Q: The target is Regulator of chromosome condensation 1/beta-lactamase-inhibitor protein II from rosids, possibly a single domain of it.

Target: MASEEDVRMTEVTGPFRQVLFISAGASHSIALLSGNIVCSWGRGEDGQLGHGDAEDRLSPTRLSALDGLDIISVTCGADHTTAYSLSRTEVYSWGWGDFGRLGHGDFSDLFTPQPIKALHGLRIKQIACGDSHCLAVTMEGEVQRYVWFLPSLPFI

Starting minibinder: RRFESFEEYLDALEENQPDGFLDDDEELLALMPEEAKPYAMMVKMILLKGRQEGDLAKSLRRIERMLVRMGVDEAAAEEFAENLKARFGPEFDQ

This is the structural model for those sequences.
């Protein structure tokens, strides 16, 4: 029997959950909790919360689209968000898509986390985001950039 | 759909405007504050995409936020967004 009810705040923060990481964009926030639970909240108009709609969330709201994906890293840009799954070797992005900032090869806004095909299979050490771009460094120390609008740089 | 460049994406947006919306770049430039003019093609892209999606208000907020982040004076960006609303608002519902 599957639960049909929304996740409540107390259920998200349940006993023994700890906040492992937090990151903030211009008007939104994301947190990674123990047990591979991800919450996002704040402004949602550009899809940056990833809940499948453009609604704001006034308090931490579980991002159920990431359930079961073994998320180990979350990072906000100004109006977009990324997450990394080690077990799937996938980087996910969502939010404001203009100027290619989500890394999917188009400028579409994304309202749910979507894997970036170009980064699939990479073992990522760290992801960092600026206002409109993100960088990933692999375990081998190579840097990957996924924004069309910024100048290309040699990555070593 | 995937695109190879900003220019290719902009071309596709223009082709999806059956009434020639924003096909006169000089009109857009005439509305822009001088310090915002280097970003005209970015502004054009946001307006074209916004019209396709039917959401002028969202487009104007994006333009204002983008221009301020690029260093345009905040009051000038706000006034420009108001001028865009006045000039193009009626055409967003066409």
């Amino acid at each position: 029997m599957a639960s049909e009810e929304d996740v409540r705040m107390t259920e998200v923060t349940g006993p023994f959950r700890q906040v492992l990481f937090i990151s903030a964009g211009a008007s939104h926030s994301i947190a990674l909790l123990s047990g591979n639970i991800v919450c996002s909240w704040g402004r949602g108009e550009d899809g940056q919360l990833g809940h499948g709609d453009a609604e704001d969330r006034l308090s931490p709201t579980r991002l159920s689209a990431l359930d079961g994906l073994d998320i180990i890293s979350v990072t906000c840009g100004a109006d977009h968000t990324t997450a990394y799954s080690l077990s799937r070797t996938e980087v996910y992005s969502w939010g404001w898509g203009d100027f290619g900032r989500l890394g999917h090869g188009d400028f579409s806004d994304l309202f749910t986390p979507q894997p970036i095909k170009a980064l699939h299979g990479l073992r990522i050490k760290q992801i960092a985001c600026g206002d409109s771009h993100c960088l990933a460094v692999t375990m081998e120390g190579e840097v990957q950039r996924y924004v069309w609008f910024l100048p290309s740089l040699p990555f070593i | 759909r995937r695109f190879e460049s900003f220019e290719e994406y902009l071309d596709a947006l223009e082709e999806n405007q059956p009434d020639g919306f924003l096909d006169d770049d000089e009109e857009l430039l005439a509305l822009m504050p001088e310090e915002a003019k280097p970003y005209a093609m970015m502004v054009k892209m946001i307006l074209l995409k916004g019209r396709q999606e039917g959401d002028l208000a969202k487009s104007l907020r994006r333009i204002e936020r983008m221009l301020v982040r690029m260093g345009v004076d905040e009051a000038a960006a706000e006034e420009f967004a108001e001028n865009l609303k006045a000039r193009f608002g009626p055409e967003f519902d066409q």

A: Every structure and binding outcome here is predicted, not measured.

Q: How would binding shift if the binder took on lysine 49 to methionine, arginine 61 to alanine and arginine 65 to alanine?

A: It would likely weaken sharply against the parent, the best design so far. No reliable complex emerges. The parent's Lys49, in helix 3, forms salt bridges with the target's Asp98 and Asp109, while Arg61 and Arg65, in helix 4, pair with its Glu45 and Asp46. Removing so much positive charge opposite acidic loops is the probable cause.

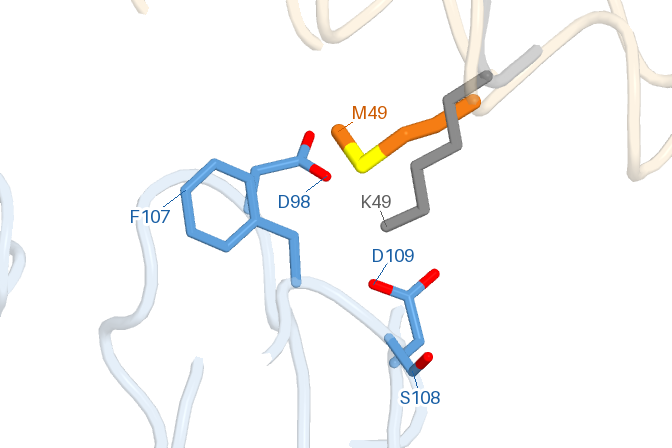
Lysine 49 to methionine, laid onto the parent's pose near Asp98 and Asp109, with the old side chain gray, the new orange and target residues blue. In every panel, a dashed line is a polar contact in that particular model; the text follows the consensus of the predictions, so the two can differ.

Q: How should arginine 69 to isoleucine rank against the parent?

A: Far below it in predicted binding. This helix 4 arginine pairs with the target's Asp79, whereas short, nonpolar isoleucine finds no lasting partner. The binder shifts, and its Arg65 trades the target's Asp46 for Asp79, apparently a poor replacement.

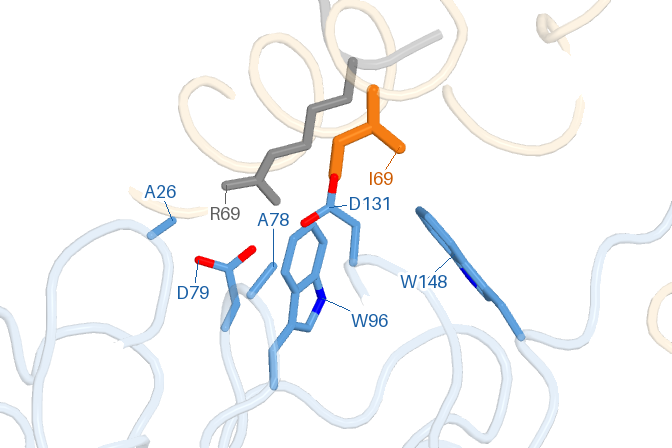
Arginine 69 to isoleucine, near the target's Asp79, Trp96 and Asp131.

Q: Tell me if isoleucine 46 to leucine compromises binding.

A: No, predicted binding is intact, though without a gain to carry forward. Leucine, similarly sized and hydrophobic, keeps this helix 3 position against the target's Phe99 and adds contact with Asp98. The binder's Lys49 loses its bridge to Asp109 at no evident net cost.

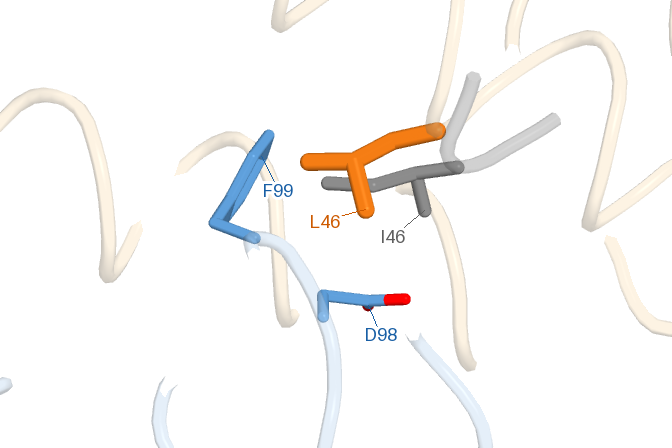
Isoleucine 46 to leucine, beside the target's Asp98 and Phe99.

Q: Weaker or stronger: isoleucine 46 to leucine with arginine 62 to proline and methionine 66 to leucine?

A: Much weaker, by prediction, with no dependable pose. The parent's Arg62 bridges the target's Asp46, Asp98 and Asp109 and rests on Trp96, while Met66 meets Phe99. Leu46 is tolerated alone, so I suspect proline, which removes the charge and can disrupt helix 4, but Leu66 may contribute.

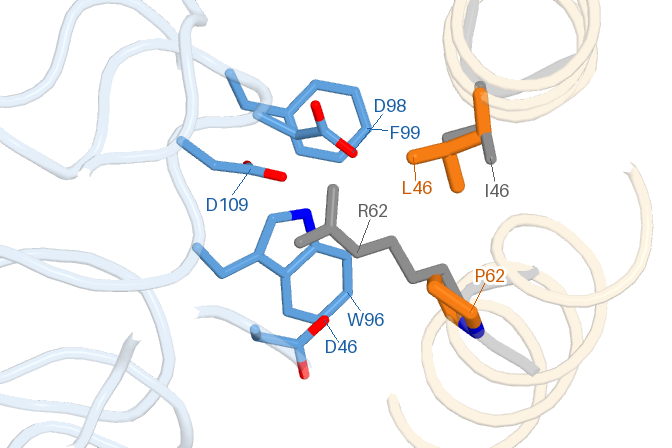
Arginine 62 to proline and isoleucine 46 to leucine, laid onto the parent's pose near the target's Asp46, Asp98 and Phe99.

Q: How would binding shift with lysine 49 to isoleucine?

A: It would likely weaken greatly. Isoleucine only grazes the target's Asp98, giving up lysine's salt bridges and its hydrogen bond to the backbone of Phe107. This single change suggests that the site needs a long, positively charged donor.

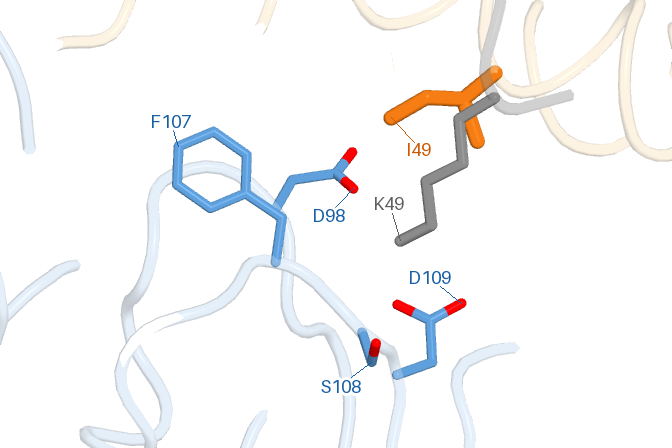
Lysine 49 to isoleucine, near the target's Asp98, Phe107 and Asp109.

Q: Where does the binder rank with phenylalanine 3 to aspartate, isoleucine 46 to phenylalanine and lysine 49 to isoleucine?

A: Far below the parent in the predictions. In the binder's opening loop, Asp3 loses phenylalanine's contacts with the target's Gly105, Asp106 and Trp148. Phe46 reaches the target's Trp96, but the pose moves. Ile49 is already very costly alone, so the other changes are hard to judge.

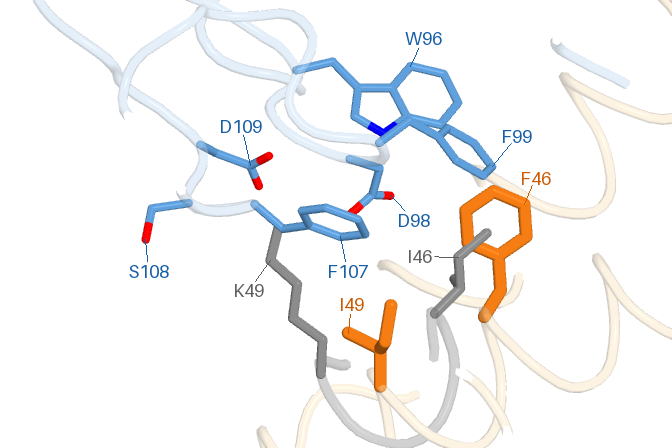
Isoleucine 46 to phenylalanine and lysine 49 to isoleucine, near the target's Trp96, Asp98 and Phe99.

Q: Tell me if isoleucine 46 to methionine, lysine 49 to proline and methionine 66 to serine compromise binding.

A: Yes, predicted binding is compromised. Met46 lies against the target's Trp96 and Phe99, but Pro49 has no stable partner, little Ser66 gives up Phe99, and the binder shifts. Losing lysine probably hurts again, though the contacts don't explain why the drop is milder than with isoleucine.

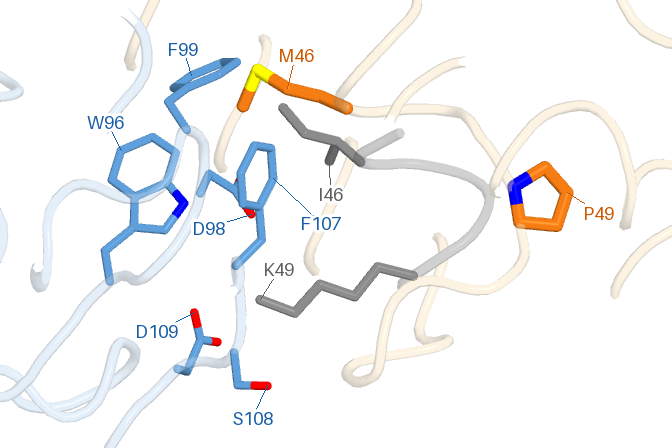
Isoleucine 46 to methionine and lysine 49 to proline, near the target's Trp96, Asp98 and Phe99.

Q: Weaker or stronger: arginine 1 to glutamine?

A: Neither, as modelled, so the parent stays. Both side chains merely brush the target's Gly105 and Asp106. The binder's Phe3 loses its backbone hydrogen bond to Gly105, suggesting that this bond is dispensable.

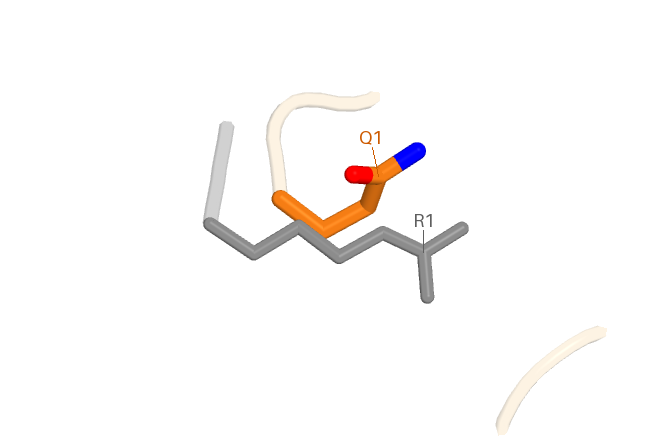
Arginine 1 to glutamine, with no target residue close enough to be drawn.

Q: What would arginine 69 to glutamate do to binding?

A: It would likely weaken it. The reversed charge sits near the target's Asp79 and Asp131, where repulsion is expected. Glutamate does pair with the target's Arg101, which may explain why it fares less badly than isoleucine.

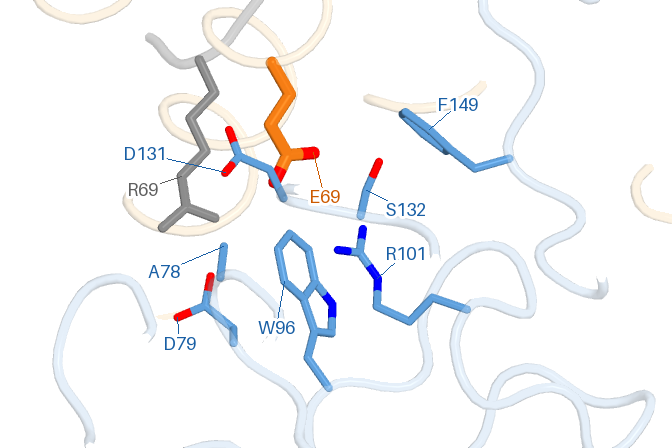
Arginine 69 to glutamate, near the target's Asp79, Arg101 and Asp131.

Q: How should phenylalanine 3 to tryptophan, tyrosine 9 to phenylalanine and arginine 62 to tyrosine rank together?

A: Far below the parent, with no trustworthy complex predicted. The changes at 3 and 9 keep aromatic rings where the parent meets the target's Trp148 and Phe107. Tyr62 cannot replace arginine's salt bridges, making it the likeliest cause, although it is not tested alone.

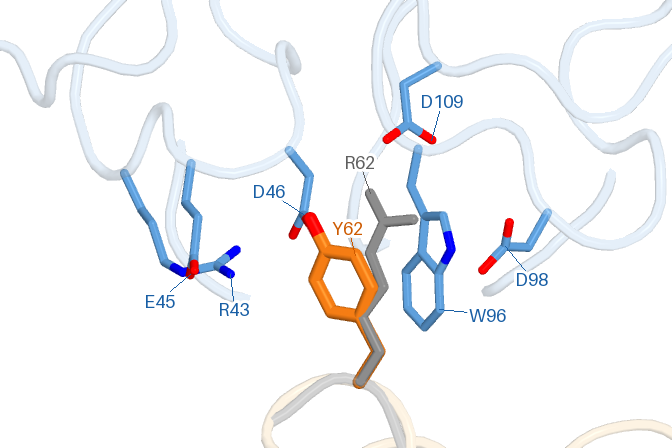
Arginine 62 to tyrosine, laid onto the parent's pose near the target's Asp46, Asp98 and Asp109.

Q: Tell me if tyrosine 9 to valine compromises binding.

A: No, predicted binding holds level, and the parent stays. Valine still touches the target's Phe107 from helix 1, so a small hydrophobic group seems sufficient.

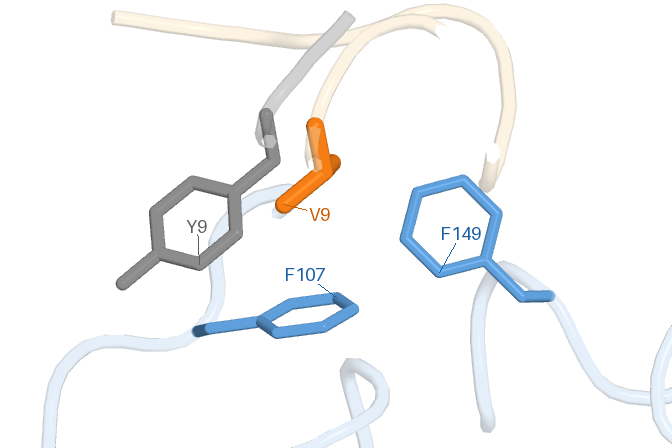
Tyrosine 9 to valine, near the target's Phe107 and Phe149.

Q: Weaker or stronger: methionine 42 to glutamate?

A: Neither, by prediction, so it is not kept. Glutamate preserves this helix 3 contact with the target's Phe99, touches Pro151 and hydrogen-bonds to Ser152. Those gains may be offset by the cost of placing a charge against hydrophobic residues.

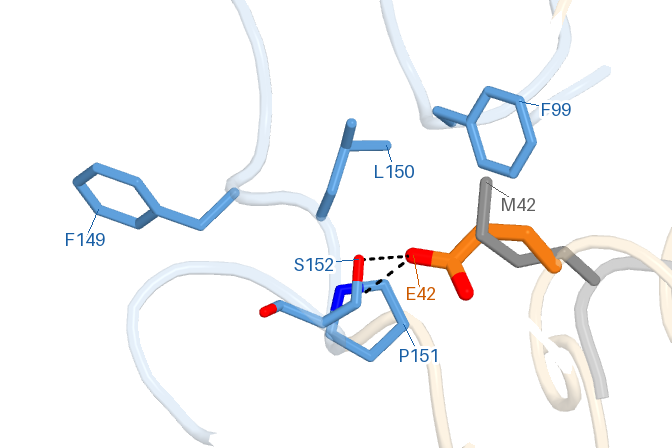
Methionine 42 to glutamate, near the target's Phe99, Pro151 and Ser152.

Q: How would binding shift with methionine 45 to glutamine?

A: It would probably strengthen, and this becomes the parent. From helix 3, methionine lies against the target's Asp98, Phe99 and Phe107. Glutamine keeps that packing and adds hydrogen bonds to Asp98 and the backbone of Phe99. Its amide seems to satisfy polar groups that methionine only covers.

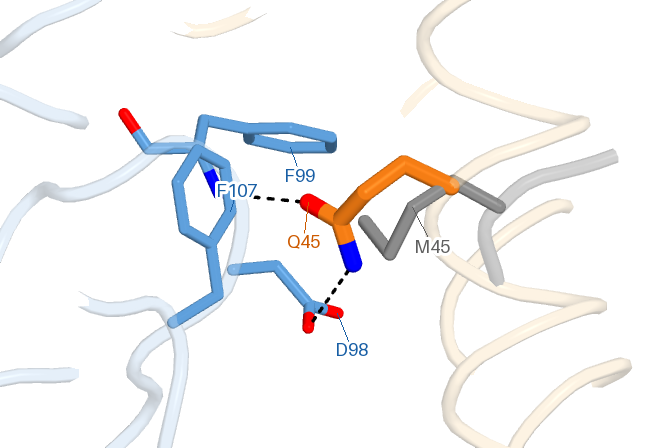
Methionine 45 to glutamine, beside the target's Asp98, Phe99 and Phe107.

Q: Where do lysine 49 to histidine, lysine 58 to methionine and methionine 70 to phenylalanine put the binder?

A: Far below the new parent in predicted binding, without a credible pose. Both lysines pair with the target's Asp109, while Met70 has no regular partner. Histidine is shorter and mostly neutral, and methionine is uncharged, so lost charge pairing is a plausible explanation.

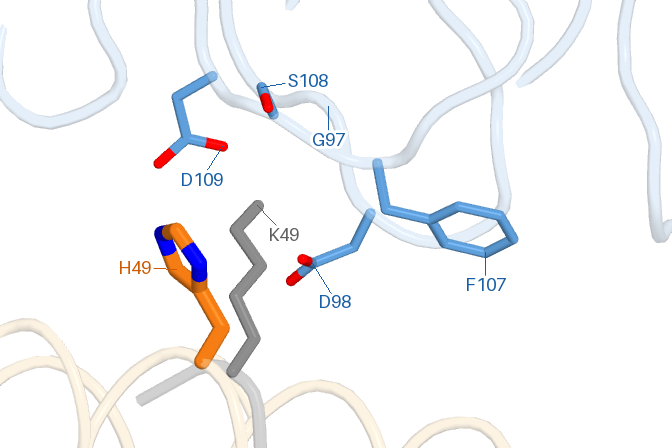
Lysine 49 to histidine, laid onto the parent's pose near the target's Asp98 and Asp109.

Q: Tell me if phenylalanine 6 to isoleucine, methionine 66 to tryptophan and methionine 70 to glutamine compromise binding.

A: They don't; they are predicted to strengthen it, and all carry forward. In helix 1, Ile6 keeps the target's Phe149 but lets go of Phe107. In helix 4, Trp66 retains Phe99, adds Trp96 and hydrogen-bonds to Asp131 and Ser132. The binder's Gln70 and Arg69 also engage Asp131, and its Arg65 gains Asp79. Tryptophan's broad ring and donor nitrogen look well suited here, but no single change can take the credit.

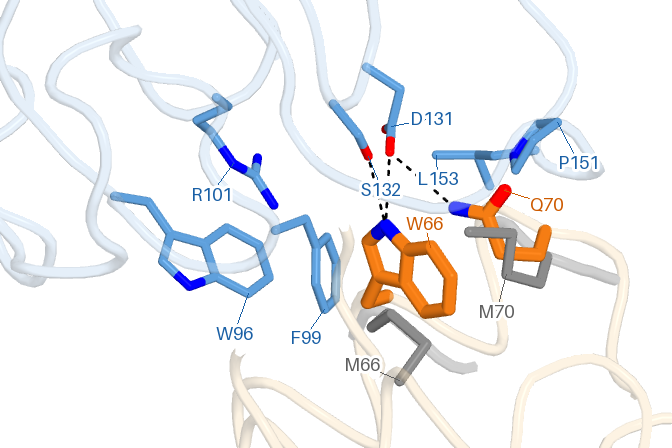
Methionine 66 to tryptophan and methionine 70 to glutamine, near the target's Trp96, Phe99, Asp131 and Ser132.

Q: Weaker or stronger: arginine 2 to leucine, methionine 42 to glutamate and arginine 69 to glutamine?

A: Much weaker, as modelled, with no convincing pose. The parent's Arg2 rests on the target's Gly105, and Glu42 makes little difference in its earlier round. Neutral Gln69 cannot keep arginine's salt bridges to the target's Asp79 and Asp131, so it is the main suspect, in line with the other replacements there.

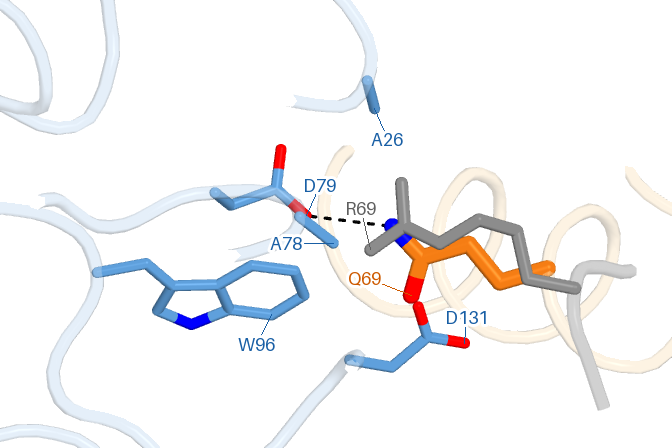
Arginine 69 to glutamine, near the target's Asp79, Trp96 and Asp131.

Q: Which design is best overall?

A: The one carrying Ile6, Gln45, Trp66 and Gln70. It is predicted to bind far better than the start, with a confidently modelled interface.

Final sequence: RRFESIEEYLDALEENQPDGFLDDDEELLALMPEEAKPYAMMVKQILLKGRQEGDLAKSLRRIERWLVRQGVDEAAAEEFAENLKARFGPEFDQ

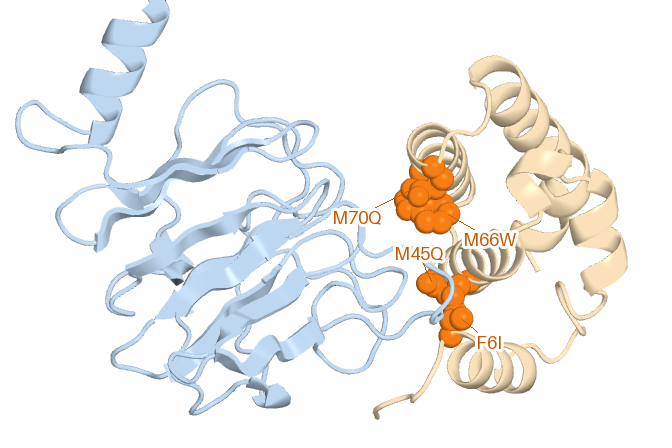
The final complex, with the target pale blue, the binder pale orange and side chains that differ from the start as orange spheres.

Q: What does this target want from a binder?

A: The predictions favor long, positive side chains facing its acidic loops. Single changes support the binder's Lys49, against Asp98 and Asp109, and Arg69, against Asp79. Arg62, Lys58, Arg61 and Arg65 extend that network, though their evidence comes only from combined changes.

Around the target's aromatic Trp96, Phe99 and Phe107, they favor packing combined with hydrogen bonding: glutamine at binder position 45 and, as part of a set, tryptophan at 66 and glutamine at 70. Position 46 accepts isoleucine or leucine, and positions 1, 9 and 42 tolerate the replacements tried singly. Avoid neutralizing or reversing the key positive charges, and be wary of proline in the interface helices.